# Designing a nanobody against an SKP1 POZ domain protein

A proline just past the end of a strand marked this site on the SKP1 component POZ domain-containing protein of Vitrella brassicaformis. The site also included a helix bearing hydrophobic side chains and glycines, along with several acidic residues.

Target sequence: MIKVQSADGELVEIPLEAARRSNVVKGILEGASDESQITLPIDAHLLNMVFHKYCGHYAGREIPVIKPPLQSTDHIGEVLLLEREVLGTADRQELYQVMKAADCLDLQSLLQLTYAAMACHIRFDQTGPAVALSKRSRLVKL

Starting nanobody: QVQLVESGGGLVQPGRSLRLSCAASGYGRTIKYAAWYRQAPGKQRELVASIFSIGTTKYADSVKGRFTISRDNGKNTVYLQMNSLKPEDTAVYYCNVDGNGYWGQGTQVTVSS

Predicted structure:
């Protein structure tokens, strides 16, 4: 476990495996000769979403490659369901904040997931009513 | 393959200034975190200054107000402006970025009257 001081002043403990998925955290740790605590410019809530929720979901596993969103409605649904399963953001603003945190931390797999999910939300809004009408018996609230 | 090249060191008198540069090549992404370290003979390497891509900086207490870390927009180059240099600043200065596992050869800074 490593100790991280958040931008809002909280102390967050992170498994070393999770921390090493971030190239930024790796760089900080490689430079330290006797490091017990690091500081990141990210609020504690977002640190928990990144390092506990997302990295915890993939603990001890390879993170699958996220294919870019296509115009297929099945792929849109798959990406949105995956984001909900592994991250579960409350709204698109929180999803955007997680995306910014992933970019700041250079955690490429999470950046790809959040970017794909943002693109899918935009695409779903533009095509959602038409898709819902074509699948009336299976209408889903997403 | 990432390569880090530090430059800008030299022999200067106390009170003078130097500007160090760290150029990263072969790094296929924008640098998100960079840091300058220094190591004097017989001492452990210490953090001098660091910068996140979003602009947040940190400085060792011994250099606050004298040194400024910065980065070039759109380039993978990091700078350390060192003003009001003291004999205690004499060391080999190294840059490190984003957990690549490589350290440059370093650049010698010697402050002597």
């Amino acid at each position: 476990m490593i100790k991280v001081q958040s931008a809002d002043g909280e102390l967050v403990e992170i498994p070393l495996e999770a921390a090493r998925r971030s190239n930024v955290v790796k760089g900080i740790l490689e430079g330290a000769s006797d490091e017990s605590q690091i500081t990141l410019p990210i609020d504690a809530h977002l640190l928990n979403m990144v390092f506990h929720k997302y990295c915890g979901h993939y603990a001890g596993r390879e993170i699958p490659v996220i294919k870019p969103p296509l115009q297929s409605t099945d792929h849109i649904g798959e990406v949105l369901l995956l984001e909900r399963e592994v991250l579960g953001t409350a709204d698109r603003q929180e999803l955007y904040q997680v995306m910014k945190a992933a970019d700041c931390l250079d955690l490429q797999s999470l950046l790809q997931l959040t970017y794909a999910a943002m693109a899918c939300h935009i695409r779903f809004d533009q095509t959602g009513p038409a898709v819902a009408l074509s699948k009336r018996s299976r209408l889903v609230k997403l | 393959q990432v390569q880090l090249v530090e430059s800008g060191g030299g022999l200067v008198q106390p009170g003078r200034s130097l500007r160090l540069s760290c150029a990263a090549s072969g790094y296929g992404r924008t640098i998100k975190y960079a840091a300058w370290y220094r190591q004097a003979p017989g001492k452990q390497r210490e953090l001098v200054a660091s910068i996140f891509s979003i602009g947040t900086t940190k400085y060792a207490d011994s250099v606050k107000g004298r040194f400024t870390i910065s980065r070039d927009n759109g380039k993978n180059t990091v700078y350390l402006q060192m003003n009001s240099l003291k004999p205690e600043d004499t060391a080999v200065y190294y840059c490190n970025v984003d957990g690549n596992g490589y350290w440059g050869q370093g650049t010698q800074v010697t402050v002597s009257s």

All structures and outcomes here were computed rather than measured, so effects on binding are at best educated guesses. Numbering runs sequentially along each chain and follows no antibody scheme.

At the start, the binder's CDR2 residues Phe52, Ile54 and Thr56 gathered around that proline, target Pro41. In CDR1, Tyr33 lay against target Val24 and Ile28, while Arg29 and Lys32 formed salt bridges with target Asp106 and Asp103, respectively. Every mutation was made in the binder, on the current lead.

## Candidate 1

Provided the aspartate 98 to glutamine mutation was present, the binder's hold on the target was predicted to tighten. In CDR3, Asp98 had placed a negative charge near target Asp106. Neutral Gln98 instead hydrogen-bonded to that residue and packed against it and target Asn23 and Val24, probably turning repulsion into attraction. This candidate became the current lead.

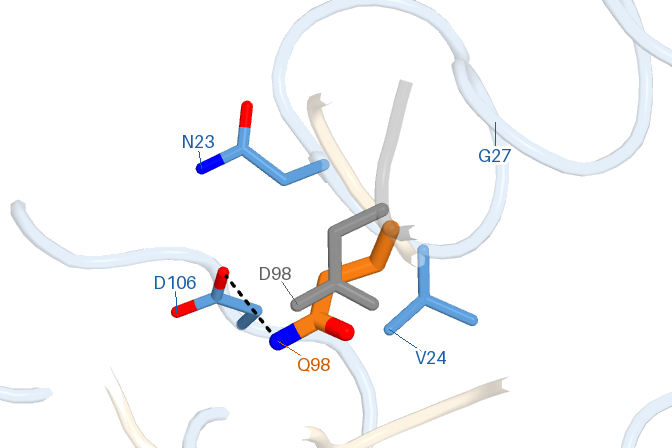
Aspartate 98 (gray) to glutamine (orange), with target Asn23, Val24, Gly27 and Asp106 in blue. Dashes in these pictures mark polar contacts in a single prediction; the description keeps to bonds found in a majority of the models.

## Candidate 2

Here glutamine 98 to phenylalanine and asparagine 100 to glutamine were examined. Predicted binding was diminished by the pair. Phe98 could not keep the hydrogen bond to target Asp106 and only grazed target Asn23, which may explain the decline. Binder position 100 brushed target Glu30 with either side chain.

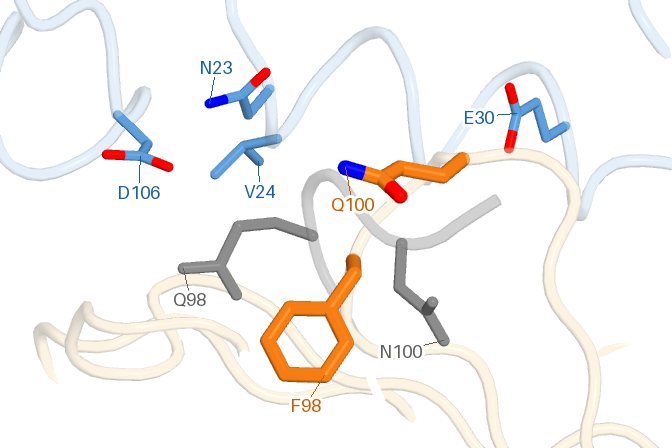
Glutamine 98 to phenylalanine and asparagine 100 to glutamine, with target Asn23, Glu30 and Asp106.

## Candidate 3

Lysine 32 to glycine with isoleucine 54 to valine probably left the binder holding far less tightly, by the prediction. Lys32 had paired with target Asp103 and rested on Asp106, while binder Ile54 had met target Pro41. The candidate could not be placed reliably. Losing the salt bridge was a plausible cause, though neither mutation was tried alone.

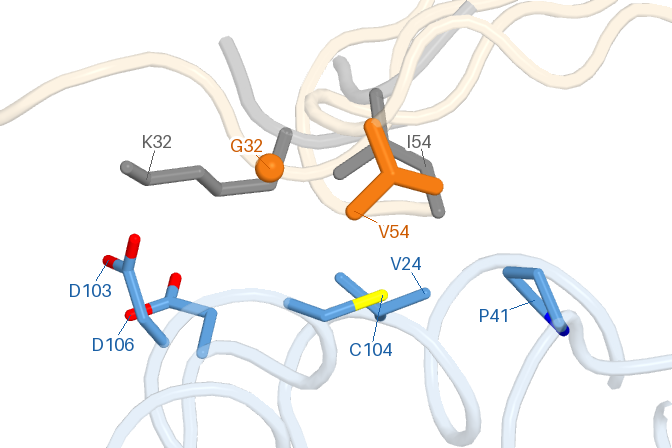
Lysine 32 to glycine and isoleucine 54 to valine, with target Pro41, Asp103 and Asp106.

## Candidate 4

With tyrosine 33 to glutamate and phenylalanine 52 to threonine, the modelled complex was much weaker than the current lead's. Between them, the old rings had covered target Val24, Ile28, Leu40 and Pro41. No dependable arrangement emerged without them, presumably because a charge and a small polar group suited this hydrophobic patch poorly.

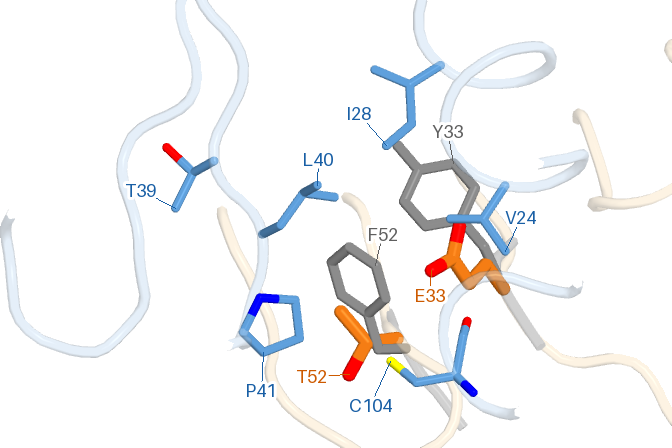
Tyrosine 33 to glutamate and phenylalanine 52 to threonine, laid onto the earlier pose near target Val24, Ile28 and Pro41.

## Candidate 5

As long as lysine 58 to asparagine and glutamine 98 to asparagine were included, the binder was expected to underperform the current lead. In CDR2, Lys58 had formed a salt bridge with target Glu35, whereas Asn58 scarcely reached target Thr39. Binder Asn98, a carbon shorter than glutamine, only skimmed target Asn23, Val24 and Asp106. Both replacements may have lacked reach.

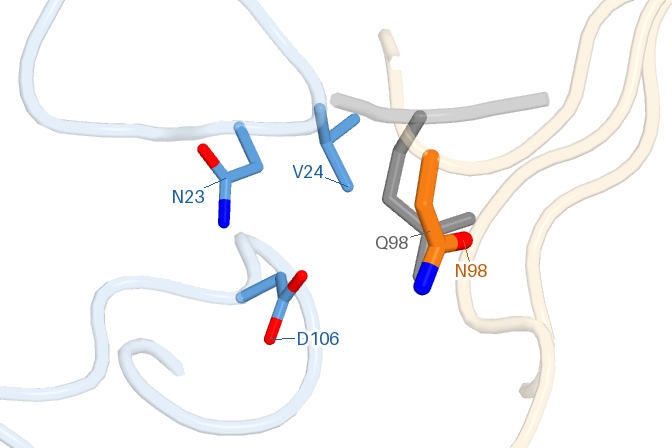
Glutamine 98 to asparagine, with target Asn23, Val24 and Asp106.

## Candidate 6

With isoleucine 54 to tryptophan and threonine 56 to leucine present, the binder's grip was predicted to loosen sharply. Trp54 reached target Leu40 and Cys104 as well as Pro41, but Leu56 gave up threonine's contact with that proline. Binder Phe52 also lost target Leu40 and Pro41, and binder Lys32 shifted its packing from target Asp106 to Val24. The added bulk seemed to displace neighboring side chains.

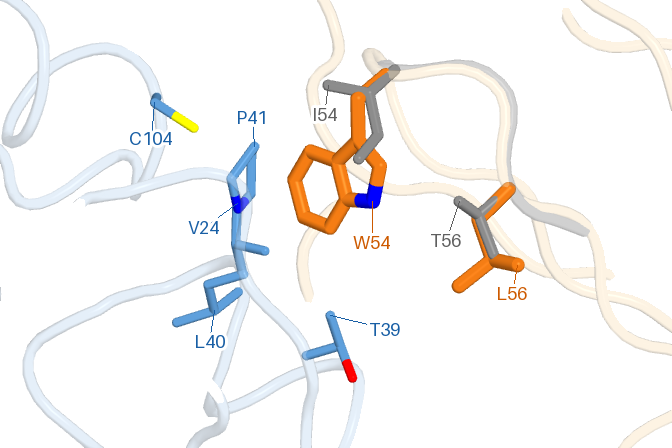
Isoleucine 54 to tryptophan and threonine 56 to leucine near target Leu40, Pro41 and Cys104, with the old binder laid onto the new pose.

## Candidate 7

Phenylalanine 52 to tryptophan and glutamine 98 to isoleucine were examined together, and computed binding was greatly diminished. Trp52 kept target Val24, Leu40 and Pro41 and added Ile28 and Cys104. Binder Ile98 lost glutamine's packing and hydrogen bond, retaining only a faint touch on target Asp106. Either that loss or crowding by the larger ring could have been responsible.

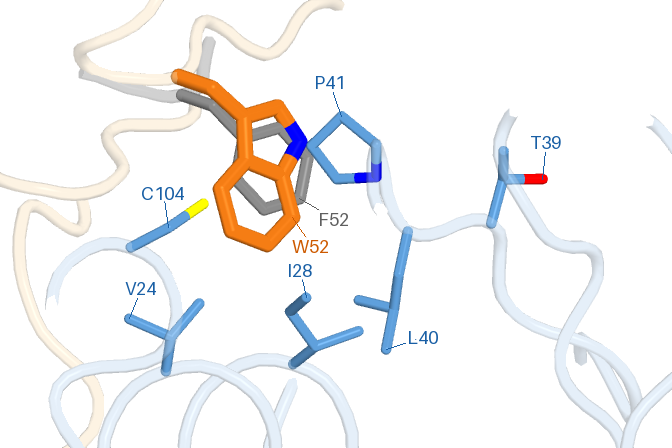
Phenylalanine 52 to tryptophan, with target Val24, Ile28, Leu40, Pro41 and Cys104.

## Candidate 8

Phenylalanine 52 to serine was predicted to leave the binder attached far less tightly. The ring had sat against target Val24, Leu40 and Pro41, and the serine candidate had no trustworthy placement. As a lone mutation, it suggested that the interface depended on covering this nonpolar patch.

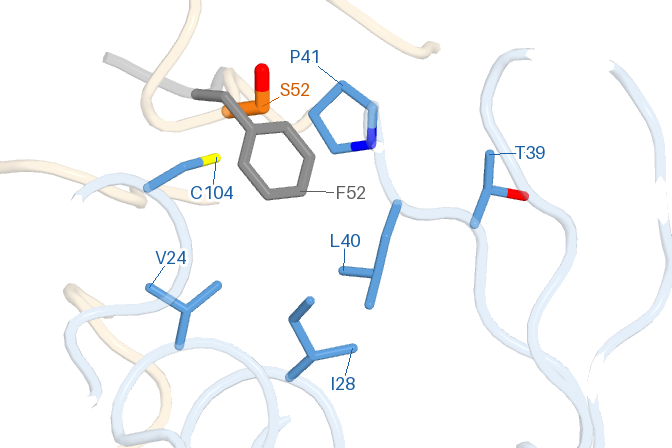
Phenylalanine 52 to serine, laid onto the earlier pose near target Val24, Leu40 and Pro41.

## Candidate 9

The complex with the phenylalanine 52 to histidine variant was computed to be far weaker than the current lead's. Its arrangement was too uncertain to assign contacts. Histidine kept a ring, but a smaller, more polar one, apparently a poor match for target Val24, Leu40 and Pro41.

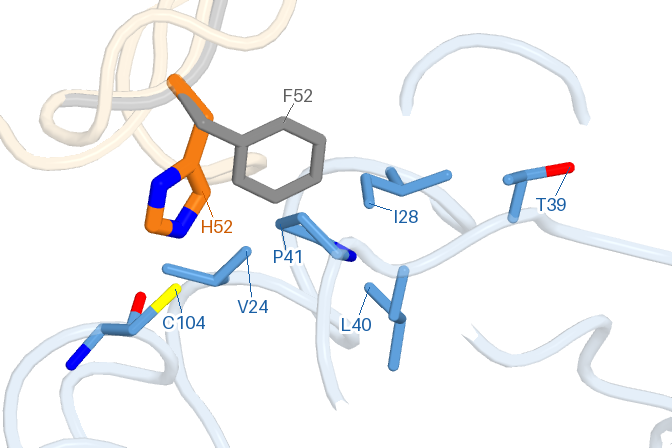
Phenylalanine 52 to histidine, laid onto the earlier pose near target Val24, Leu40 and Pro41.

## Candidate 10

As long as it carried phenylalanine 52 to serine and asparagine 100 to methionine, the binder was expected to trail the current lead badly. Again no credible binding geometry appeared. Methionine, at a position that had only brushed target Glu30, did not make up for removing the ring from the hydrophobic patch.

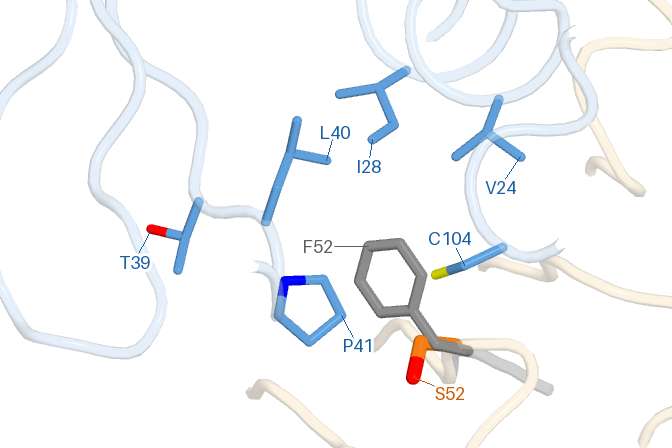
Phenylalanine 52 to serine, superposed on the earlier pose beside target Val24, Ile28, Leu40 and Pro41.

## Candidate 11

Provided phenylalanine 52 to tyrosine and threonine 56 to valine were present, the modelled hold loosened greatly. Tyr52 hydrogen-bonded to the backbone of target Thr39 and kept Leu40 and Pro41, but lost Val24. Binder Val56 met target Pro41 as threonine had. Accommodating the hydroxyl may have drawn the ring off the helix, although the two mutations were not separated.

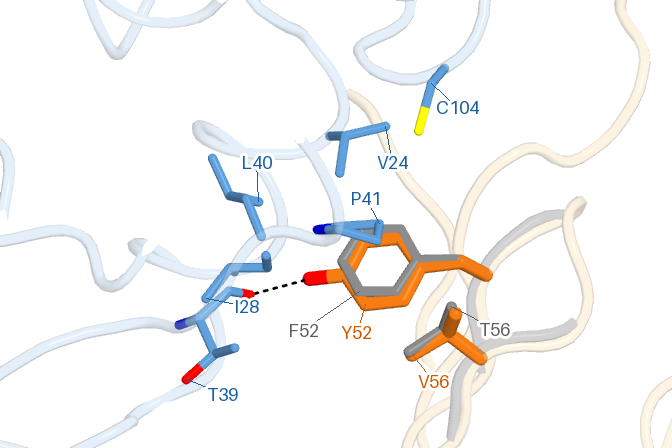
Phenylalanine 52 to tyrosine and threonine 56 to valine, with target Val24, Thr39, Leu40 and Pro41.

## Candidate 12

Here isoleucine 54 to valine and lysine 58 to leucine were examined. Predicted binding was enhanced by them. Val54 kept target Pro41 and gained Cys104, while binder Leu58 traded the salt bridge with target Glu35 for packing against Thr39. A closer nonpolar fit was a likely reason, and both mutations joined Gln98 in the current lead. In hindsight, losing Lys32 looked the likelier problem in candidate 3.

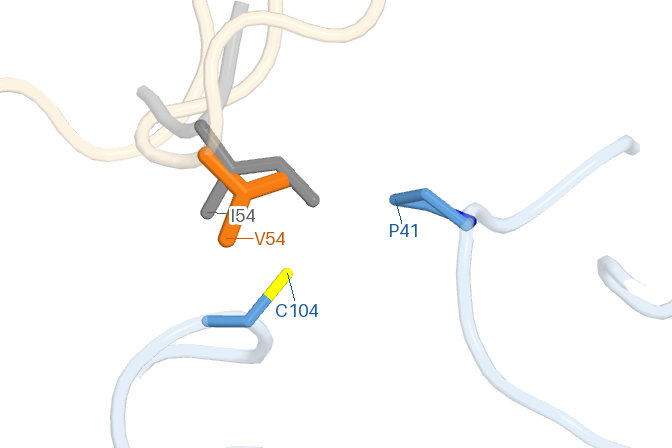
Isoleucine 54 to valine, with target Pro41 and Cys104.

## Candidate 13

Tyrosine 33 to phenylalanine with leucine 58 to phenylalanine probably left binding much weaker, as modelled. Phe33 still lay on target Val24 and Ile28, and binder Phe58 on target Thr39. Binder Phe52 lost the contact with target Ile28 that it made in the current lead, but the contacts did not explain so large a drop.

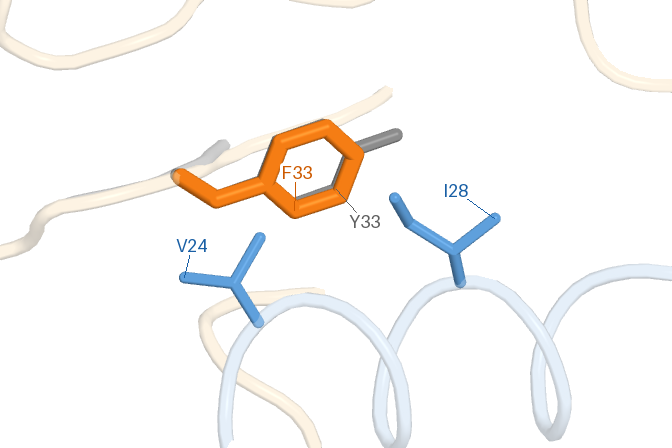
Tyrosine 33 to phenylalanine, with target Val24 and Ile28.

## Candidate 14

The variant with glutamine 98 to tyrosine and glycine 99 to serine was predicted to bind less tightly than the current lead. Tyr98 lost target Val24 but made a hydrogen bond to Asp106, which binder Gln98 lacked in this lead. Ser99 leaned on target Lys26, where glycine had grazed Asn23. Binder Phe52 gained target Cys104, and the backbone of binder Gly101 bonded to target Glu30, so contacts alone gave no clear reason for the decline.

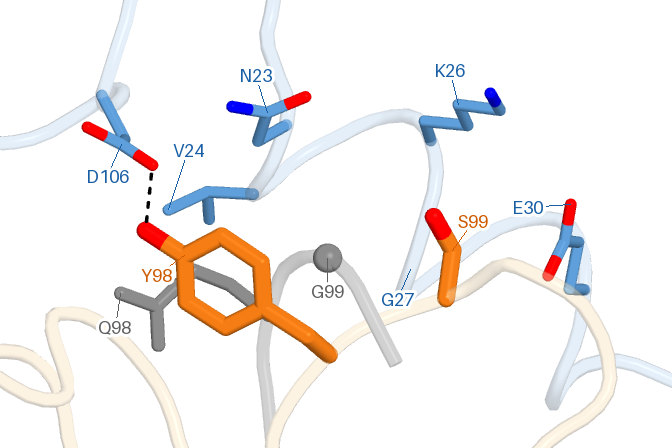
Glutamine 98 to tyrosine and glycine 99 to serine, with target Asn23, Val24, Lys26 and Asp106.

## Candidate 15

As long as asparagine 96 to methionine and asparagine 100 to histidine were included, the binder was expected to outbind the current lead. Asn96 had made no lasting contact, but Met96 settled over target Gly27, where the absence of a side chain left room. Binder His100 turned a glancing contact with target Glu30 into a hydrogen bond.

Binder Gln98 also regained its bond to target Asp106, and the backbone of binder Gly99 bonded to those of target Asn23 and Gly27. Together the mutations seemed to seat CDR3 better along the helix, and both were carried forward.

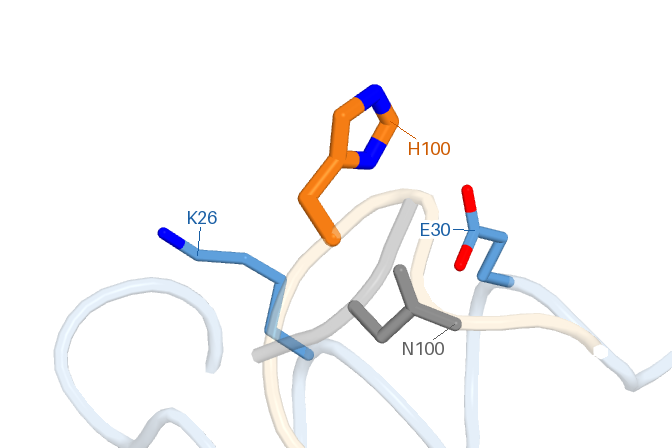
Asparagine 100 to histidine, with target Lys26 and Glu30.

## Candidate 16

With threonine 56 to asparagine and methionine 96 to phenylalanine present, the predicted hold slackened severely. The new side chains still met target Pro41 and Gly27, respectively. However, binder Phe52 lost target Ile28, binder Val54 lost target Cys104, and binder Gln98 no longer bonded to target Asp106. A rigid ring replacing flexible methionine may have shifted the interface, though Asn56 could have contributed.

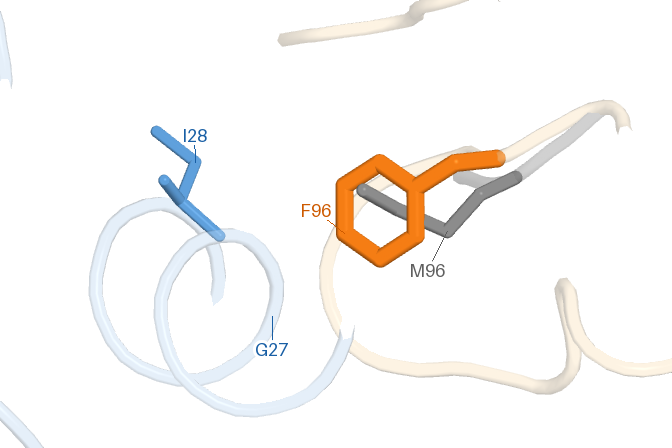
Methionine 96 to phenylalanine, with target Gly27 and Ile28.

## Candidate 17

Here glycine 99 to arginine was examined, and computed binding fell steeply. Arg99 packed against target Asn23 and kept that backbone bond, but lost the one to target Gly27. The hydrogen bonds from binder Gln98 and His100 also vanished, as did the packing of framework Trp103 against target Glu30. Glycine's small size and flexibility probably let the loop lie close to the helix.

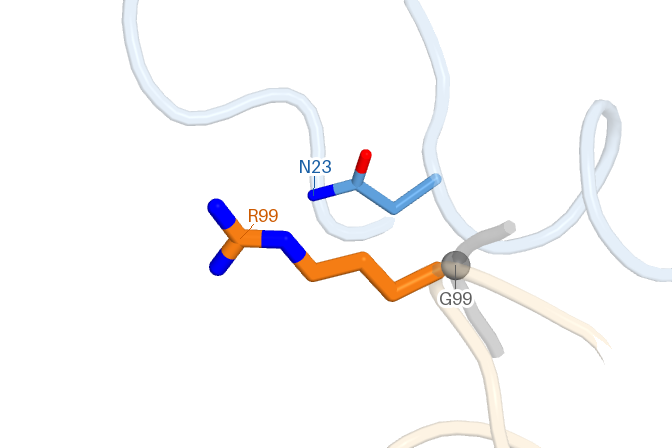
Glycine 99 to arginine, with target Asn23.

## Candidate 18

Phenylalanine 52 to leucine with leucine 58 to serine was predicted to leave the binder holding far less tightly. Leu52 kept target Pro41 but lost Val24, Ile28 and Leu40, and binder Ser58 no longer reached target Thr39. Binder Val54 lost its packing too, and Gly99 its bond to target Gly27. The smaller side chains apparently left the interface underfilled, and neither was kept.

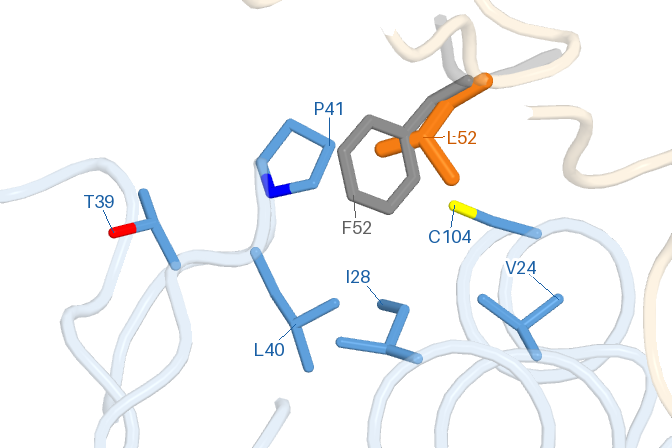
Phenylalanine 52 to leucine, with target Val24, Ile28, Leu40 and Pro41.

## The final design and what the target wanted

Candidate 15 was the best overall and was predicted to bind far better than the start. It carried isoleucine 54 to valine, lysine 58 to leucine, asparagine 96 to methionine, aspartate 98 to glutamine and asparagine 100 to histidine.

Final sequence: QVQLVESGGGLVQPGRSLRLSCAASGYGRTIKYAAWYRQAPGKQRELVASIFSVGTTLYADSVKGRFTISRDNGKNTVYLQMNSLKPEDTAVYYCMVQGHGYWGQGTQVTVSS

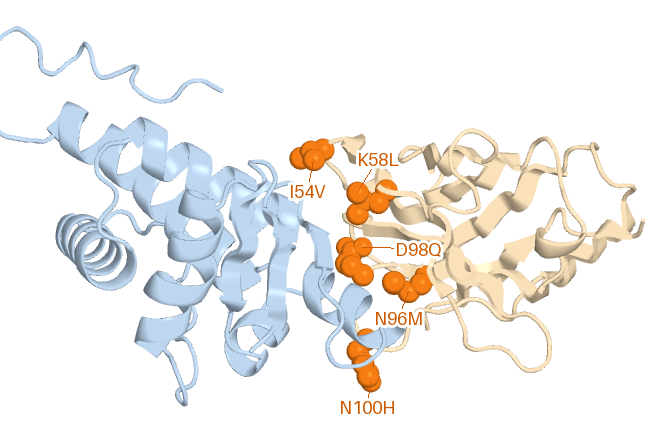
The final complex, with the target pale blue, the binder pale orange and the side chains changed from the start as orange spheres.

The predictions favored a hydrophobic center, with binder Phe52 over target Val24, Ile28, Leu40 and Pro41, and binder Tyr33 alongside. Around it they favored moderately sized side chains, with Val54 and Thr56 at the target's proline and Leu58 on its strand. Binder Lys32 supplied a positive charge for target Asp103.

Along the target helix, they favored a close-lying CDR3, with flexible Met96 over target Gly27, Gly99 for backbone pairing, and Gln98 and His100 as hydrogen-bond partners for target Asp106 and Glu30. Framework Tyr37, Arg45 and Trp103 completed the interface around target Glu30 and Gly31.

The evidence was clearest at binder positions 52, 98 and 99, which were mutated alone. There the predictions argued against replacing the phenylalanine, facing target Asp106 with an acid, or giving the glycine a large side chain. Paired mutations added a more tentative warning against bulky rings at binder positions 54, 58 and 96, where contacts could survive or multiply while neighboring residues lost theirs.